Side-chain swaps in a minibinder designed against a bacterial glutathione S-transferase

The target was a bacterial glutathione S-transferase, from an enzyme family that attaches glutathione to reactive compounds. Its site was a mostly helical surface, with nonpolar side chains bordered by charged ones. All structures and binding outcomes described here were computed, and none was measured.

Target sequence: MTKPELFWISGSPPAWRVMLALEVKEIDYISRQLDAAANEHKSADFLNLNPRGQVPVLRVGDAIVRESLAIIAYLDRLQPTPPLLGIDPISTAAIWQWLMDFEHNLCPALATVAQAIFRDRVEDRVDEIAAAIEIVMAEIQQIDSRLSQQQYLYEGSLSATDITFYPSWQWLRRALTKNKIPSARH

Starting 93-residue binder: MSSLLLDLIKMLVKFFFRLVQKIKNKDDDDDDDKANIKLLSLILKEAEEFLKQVKEIKKNNDDDDDQERAKELIKMLEALLEEVREIKKRRKR

Computed backbone of the complex, before any changes:
Amino acid sequence: MTKPELFWISGSPPAWRVMLALEVKEIDYISRQLDAAANEHKSADFLNLNPRGQVPVLRVGDAIVRESLAIIAYLDRLQPTPPLLGIDPISTAAIWQWLMDFEHNLCPALATVAQAIFRDRVEDRVDEIAAAIEIVMAEIQQIDSRLSQQQYLYEGSLSATDITFYPSWQWLRRALTKNKIPSARH
Amino acid sequence: MSSLLLDLIKMLVKFFFRLVQKIKNKDDDDDDDKANIKLLSLILKEAEEFLKQVKEIKKNNDDDDDQERAKELIKMLEALLEEVREIKKRRKR
Repeated sequence: MTKPELFWISGSPPAWRVMLALEVKEIDYISRQLDAAANEHKSADFLNLNPRGQVPVLRVGDAIVRESLAIIAYLDRLQPTPPLLGIDPISTAAIWQWLMDFEHNLCPALATVAQAIFRDRVEDRVDEIAAAIEIVMAEIQQIDSRLSQQQYLYEGSLSATDITFYPSWQWLRRALTKNKIPSARH
Repeated sequence: MSSLLLDLIKMLVKFFFRLVQKIKNKDDDDDDDKANIKLLSLILKEAEEFLKQVKEIKKNNDDDDDQERAKELIKMLEALLEEVREIKKRRKR
């Protein structure tokens, strides 16, 4: 099998999701780090791989997969062990339900709060920031409640739920510690 | 047991301190003064809610590490609230 190539940018939580999946499944890969400051993600060569100019992108021979969750689904089919997206209809549905809730609610709210932490002009966005804080507080409280009773976000084993949550959480922690948000794509 | 909520509150309190310092250093005749007053009101409301939540966590949690983190956060929140109330007093009317 052709070794996968992962195109990524430093400070990108979606790219970190894919890196974690690759590591958990013990899949060896070629790292293709792009320089965001040099706009390499907008180069003609990269836009041929992903017209949206976004990372991560996984290339395996002739196959090109974009979108971090789609890449994880590809990897989960390629190397089923350990399973990241469930093993039966109920577990698969529960994991995808959490993933979609995260993508549509918590992840954008986290991004809004993180942007507010590092932007100079929050005055025009006070109501948006307030709403985002309320979403983040409510969702983290539910996650805390669950993790007080179990080691992983879904049942007793690592899954895509943990892999999607952890990079976004650590990105926020790292940005706060350094007093500067890395140049990450939204 | 979980430290995620305490970590989140700590991050937000640090963010609120930075916003308060930025507002404190501005002249009252700044074009953004109306938005800054609204921001101080948000900070006051949220910090008061965080303080209640952290006190409940401290009261109901038997993890020693969480107890110490809650104590630190309570002190930070009380300092933040005191500063926000002082700034609002000086800018009021």

The binder met the site mainly through its first two helices. Every swap was made in the binder, and each round was compared with the current lead, initially the starting design.

Round 1 changed leucine 5 to methionine, and predicted affinity was essentially unchanged. In the first helix, Leu5 packed on target Met137 and made a backbone hydrogen bond to Asp144. Methionine kept both and also touched target Ile140, Gln141 and Asp144, but the wider contact brought no clear gain, and leucine stayed.

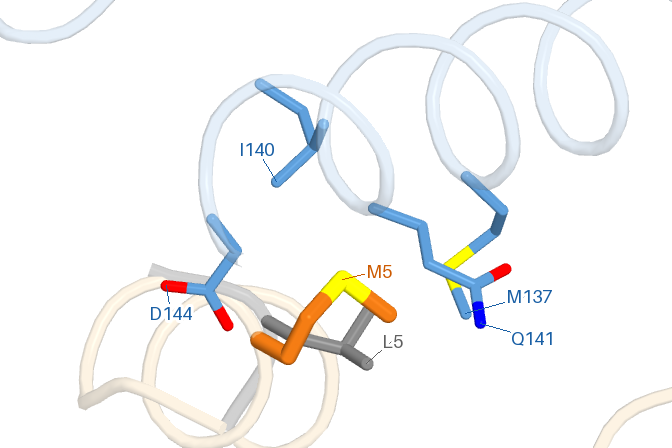
Leucine 5 to methionine near target Met137, Ile140, Gln141 and Asp144, with the old side chain gray, the new one orange and target residues blue. Each close-up shows one of several predicted models, with close polar atoms joined by dashes; only those that persist from model to model count as bonds in the text.

Round 2 swapped methionine 1 to serine, and computed binding rose sharply. In the N-terminal loop, methionine had rested on target Ser148, whereas serine only grazed Asp144 and Ser148. Binder Leu5 also gained contact with target Gln141. A small polar residue may suit this polar edge, although the contacts hardly explained so large an effect. This design became the current lead.

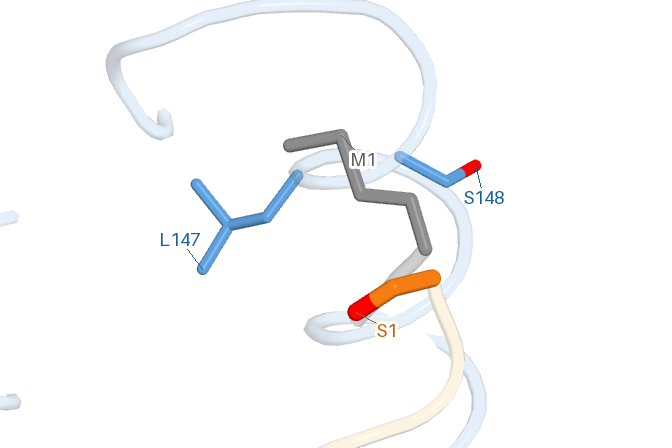
Methionine 1 to serine near target Leu147 and Ser148.

Round 3 combined aspartate 7 to threonine, leucine 19 to glycine and glutamate 46 to tryptophan. The design was predicted to bind worse. Thr7 lay more closely against target Trp169, and Trp46, in the second helix, exchanged a likely repulsion from target Glu134 for packing on Ile133. Gly19, however, lost leucine's contact with target Val122. That loss, and glycine's tendency to loosen helices, may have outweighed the gains. None of the swaps was kept.

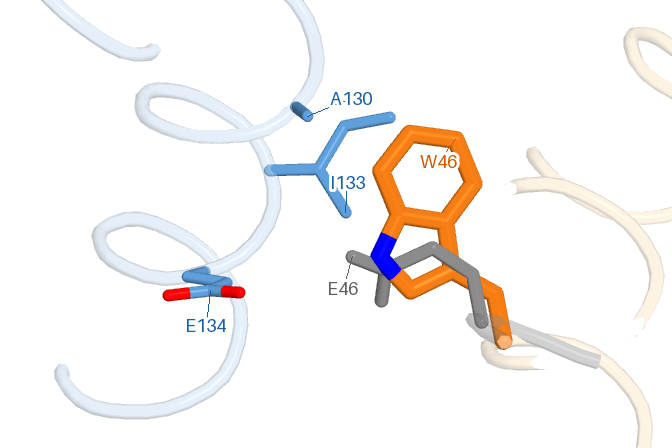
Glutamate 46 to tryptophan near target Ala130, Ile133 and Glu134.

In round 4, glutamate 49 to methionine left computed binding about level. Neither side chain made lasting contact with the target from this second-helix position, and the current lead stood.

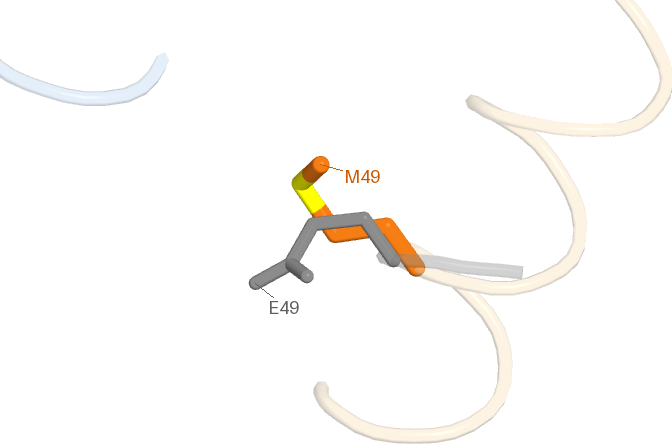
Glutamate 49 to methionine, with no target residue close enough to be drawn.

Round 5 introduced leucine 5 to asparagine, alanine 35 to leucine and glutamate 46 to glutamine, and predicted affinity decreased greatly. Asn5 added a hydrogen bond to target Asp144 but gave up packing on Met137 and Gln141. Leu35 touched target Glu123 as alanine had, while Gln46 removed a negative charge but scarcely reached the target. The loss of nonpolar packing at position 5 was a plausible cause, and the set was dropped.

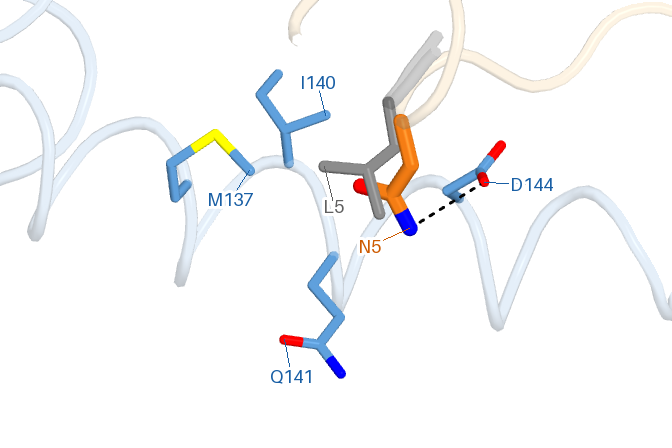
Leucine 5 to asparagine near target Met137, Ile140, Gln141 and Asp144.

Round 6 made the swaps methionine 11 to glutamate, leucine 39 to valine and glutamate 46 to leucine, which the calculation favored. Glu11, in the first helix, kept contact with target Leu176 but lost Trp169. In the second helix, Val39 touched target Glu123 in place of Val122 and Val126. Leu46 packed on target Ile133 and removed an acid from beside Glu134, although binder Glu49 now lay near that residue. Leu46 offered the clearest chemical rationale, but its share could not be separated. All three swaps entered the current lead.

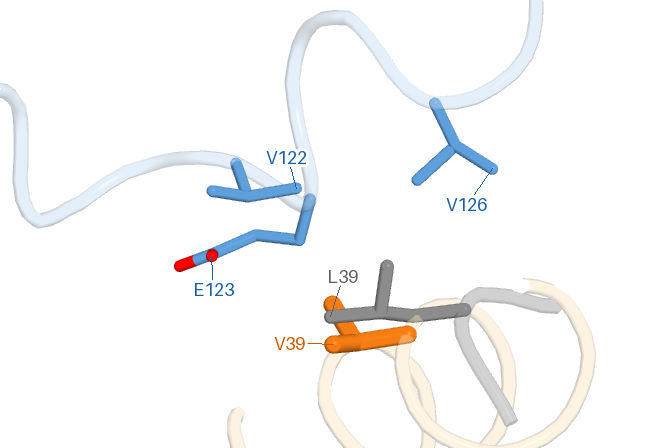
Leucine 39 to valine near target Val122, Glu123 and Val126.

Round 7 tested leucine 4 to aspartate, alanine 35 to valine and leucine 42 to tyrosine. Computed binding went down steeply. Leu4 had packed on target Asp144, Phe165 and Trp169. Aspartate formed a salt bridge with Arg173 and a hydrogen bond to Trp169 but left Phe165, and binder residues 4 and 5 both lost their backbone hydrogen bonds to Asp144. Val35 barely reached target Glu123, while Tyr42 left Val126 and hydrogen-bonded to Glu134 and the Ala130 backbone. The new polar bonds apparently did not repay the lost packing and backbone bonds, so the current lead was retained.

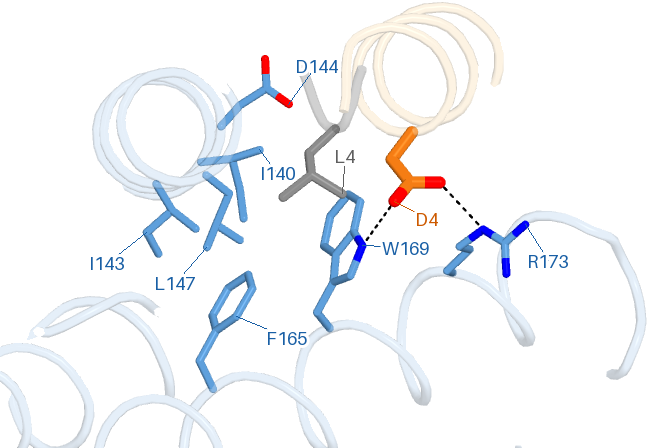
Leucine 4 to aspartate near target Asp144, Phe165, Trp169 and Arg173.

Round 8 paired glutamate 11 to tyrosine with glutamine 53 to lysine, and predicted affinity increased. Tyr11 packed on target Arg173 as well as Leu176, as suits a broad aromatic ring. In the second helix, Lys53 hydrogen-bonded to target Gln141, which glutamine had only brushed. Binder Phe15 also gained contact with target Val122, and binder Arg18 formed a salt bridge with Asp120. Either swap could have contributed, and both were carried forward.

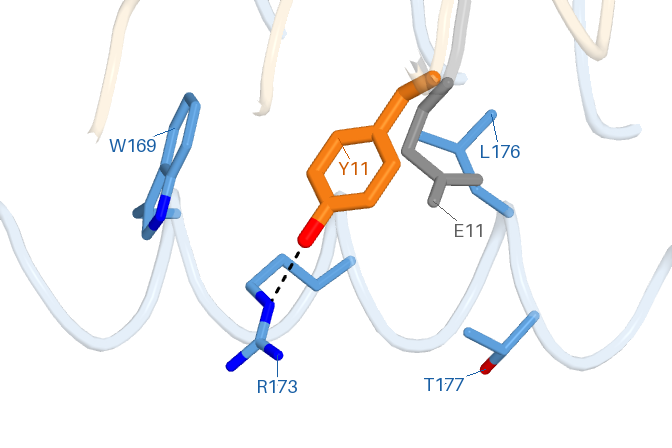
Glutamate 11 to tyrosine near target Trp169, Arg173, Leu176 and Thr177.

Round 9 changed tyrosine 11 to aspartate, lysine 58 to tyrosine and alanine 79 to glutamate, with little effect on computed binding. Asp11 touched target Leu176 and Thr177, and both it and binder Asp7 formed salt bridges with Arg173. Binder Arg18 and Lys22 meanwhile each lost a bond to target Asp120, so gains and losses may have cancelled. Positions 58 and 79 stayed clear of the target, and the current lead was unchanged.

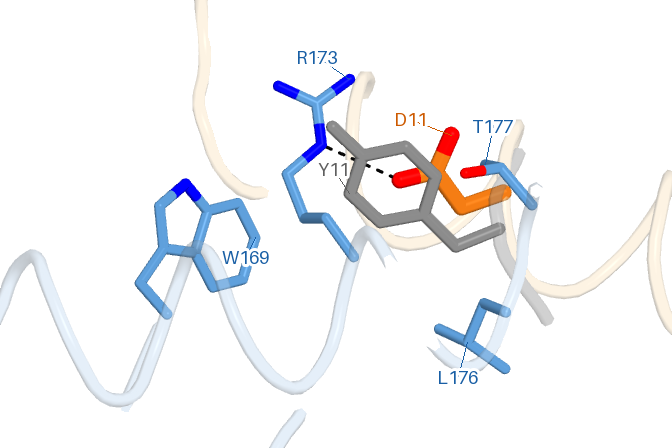
Tyrosine 11 to aspartate near target Trp169, Arg173, Leu176 and Thr177.

In round 10, leucine 5 to lysine was disfavored by the calculation. Lysine still packed on target Met137 and added a hydrogen bond to Gln141, but it lost Ile140. Farther along the helix, binder Phe15 left target Val122, and Arg18 and Lys22 lost bonds to Asp120. Given the earlier tolerance of methionine, this position appeared to prefer an uncharged, nonpolar chain. Leucine was kept.

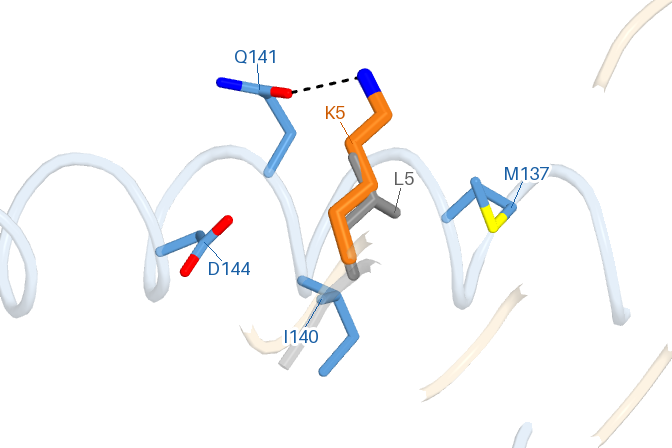
Leucine 5 to lysine near target Met137, Ile140, Gln141 and Asp144.

Round 11 swapped alanine 47 to glycine, and predicted affinity held steady. Neither residue engaged the target from this second-helix position. A hydrogen bond appeared between binder Ser3 and target Asp144 without evident benefit, and the swap was not adopted.

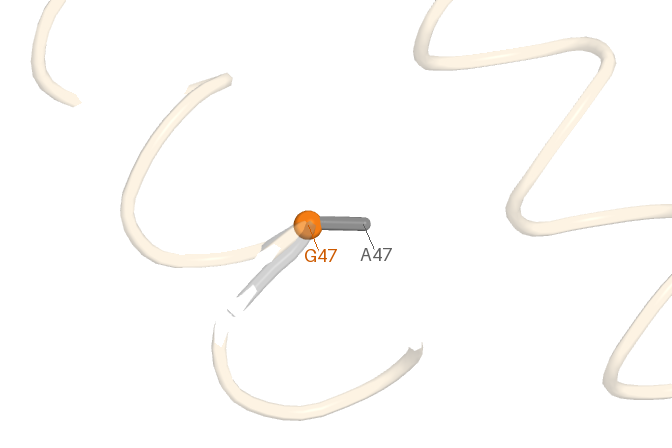
Alanine 47 to glycine, with no target residue close enough to be drawn.

Round 12 joined phenylalanine 15 to isoleucine with leucine 19 to glutamate, and computed binding went down. Phe15 had spanned target Ala116, Ile117 and Val122, whereas isoleucine kept only Ile117 and picked up Leu176. Glu19 lost contact with target Val122, and bonds to Asp120 were again lost. Together the swaps probably uncovered a nonpolar patch, and both were discarded.

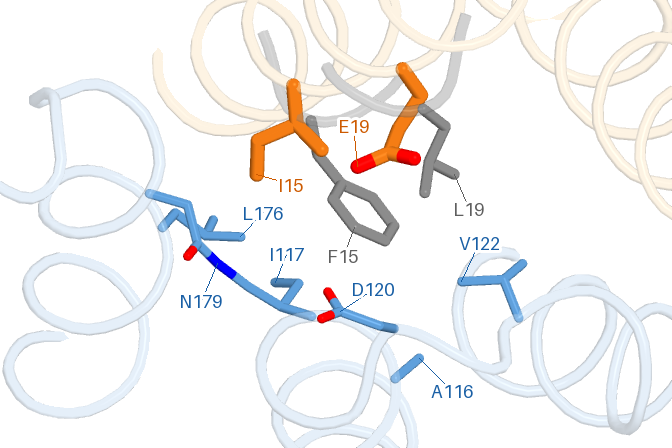
Phenylalanine 15 to isoleucine and leucine 19 to glutamate near target Ala116, Ile117, Asp120, Val122 and Leu176.

Round 13 brought leucine 5 to valine, leucine 19 to tyrosine and valine 39 to tyrosine. This design was predicted to bind far worse. The shorter Val5 no longer reached target Met137, Tyr19 made no stable target contact, and Tyr39 touched Val122 but not Glu123. Binder Leu12 and Phe15 also lost packing on target Ile133 and Val122, respectively. Side-chain shape seemed to matter as well as nonpolar character, though no single swap could be blamed. The current lead remained.

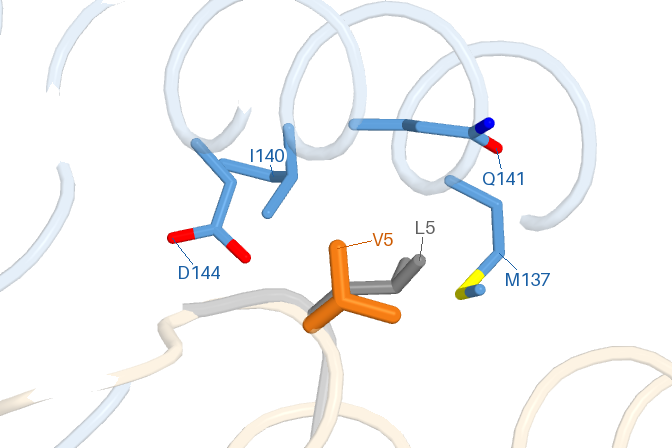
Leucine 5 to valine near target Met137, Ile140, Gln141 and Asp144.

Round 14 comprised tyrosine 11 to glutamate, alanine 35 to histidine and glutamate 49 to methionine, and predicted affinity decreased. Glu11 kept target Leu176 but lost Arg173, His35 still touched Glu123, and Met49 replaced a likely repulsion with packing on Glu134 and Met137. Elsewhere, binder Leu8 left target Ile140, and Arg18 and Lys22 lost bonds to Asp120. These indirect losses may have outweighed the better fit at position 49. The swaps were set aside.

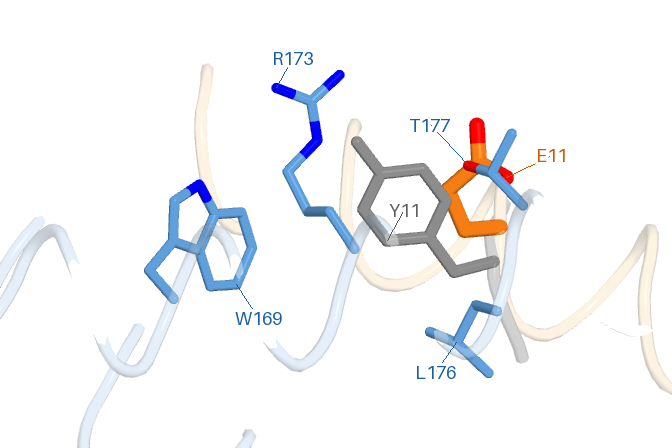
Tyrosine 11 to glutamate near target Trp169, Arg173, Leu176 and Thr177.

Round 15 tried aspartate 7 to threonine alone, and the calculation showed no clear preference. Threonine packed on target Trp169, which aspartate had only skimmed, but binder Tyr11 lost Arg173 and Leu12 lost Ile133. Aspartate stayed. The result suggested that the other two swaps had caused the predicted decline in round 3, though the current lead had since changed.

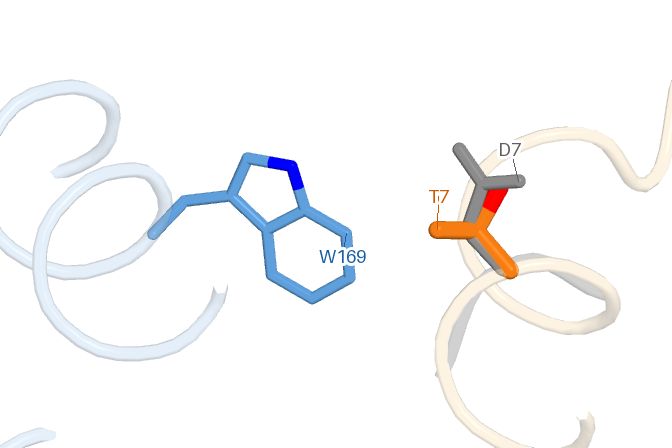
Aspartate 7 to threonine near target Trp169.

Round 16 combined tyrosine 11 to glutamate, lysine 38 to histidine and leucine 42 to valine, leaving computed binding much the same. Glu11 again lost target Arg173. In the second helix, His38 traded packing on target Val126 for a hydrogen bond to Asp127, and Val42 kept Val126 but lost Ala130. The current lead stood. Together with round 9, this suggested that tyrosine was not essential at position 11.

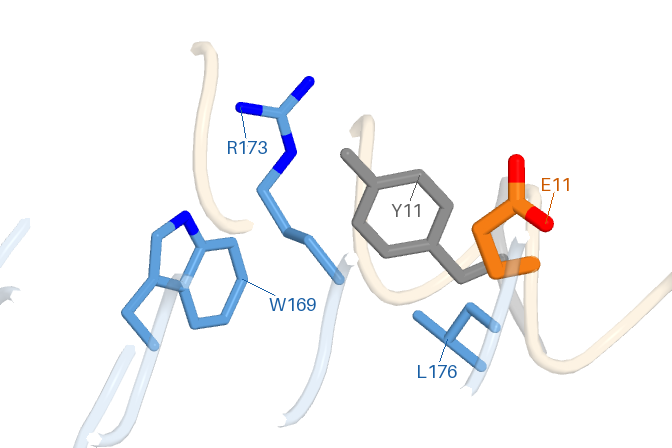
Tyrosine 11 to glutamate near target Trp169, Arg173 and Leu176.

The best design came from round 8 and differed from the start at Ser1, Tyr11, Val39, Leu46 and Lys53. It was predicted to bind far better than the starting design, with a confidently modelled interface.

Final binder: SSSLLLDLIKYLVKFFFRLVQKIKNKDDDDDDDKANIKVLSLILKLAEEFLKKVKEIKKNNDDDDDQERAKELIKMLEALLEEVREIKKRRKR

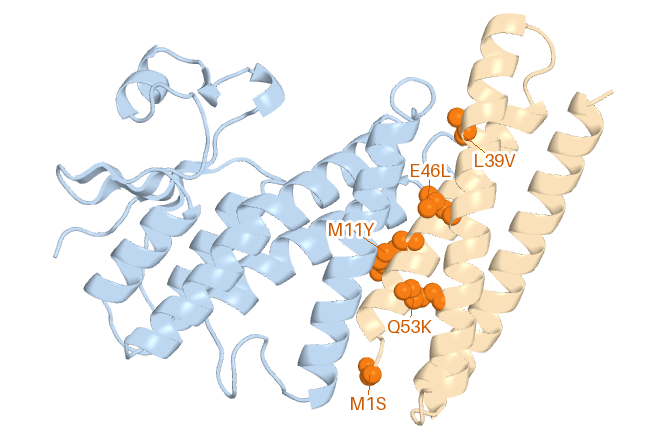
The final complex, with the target pale blue, the binder pale orange and side chains that differ from the start shown as orange spheres.

Overall, the predictions favored a nonpolar first-helix face. Binder Leu4, Leu5 and Leu8 covered target Met137, Ile140, Phe165 and Trp169, with backbone hydrogen bonds from residues 4 and 5 to Asp144. Binder Phe15 and Leu19 covered the patch around target Ile117 and Val122, while Leu12, Phe16, Leu46 and Phe50 met Ile133. At the edges, the favored design had a small serine at position 1, basic residues at 18 and 22 beside target Asp120, and lysine at 53 beside Gln141. Position 11 accepted aromatic or acidic side chains.

The calculation disfavored methionine at position 1 and lysine at position 5, both tested alone. Evidence from combined swaps also argued against aspartate at 4, asparagine or valine at 5, isoleucine at 15, and glycine, glutamate or tyrosine at 19. Trading nonpolar packing in the first-helix core for new polar bonds was generally disfavored, and swaps away from the interface brought no predicted gain.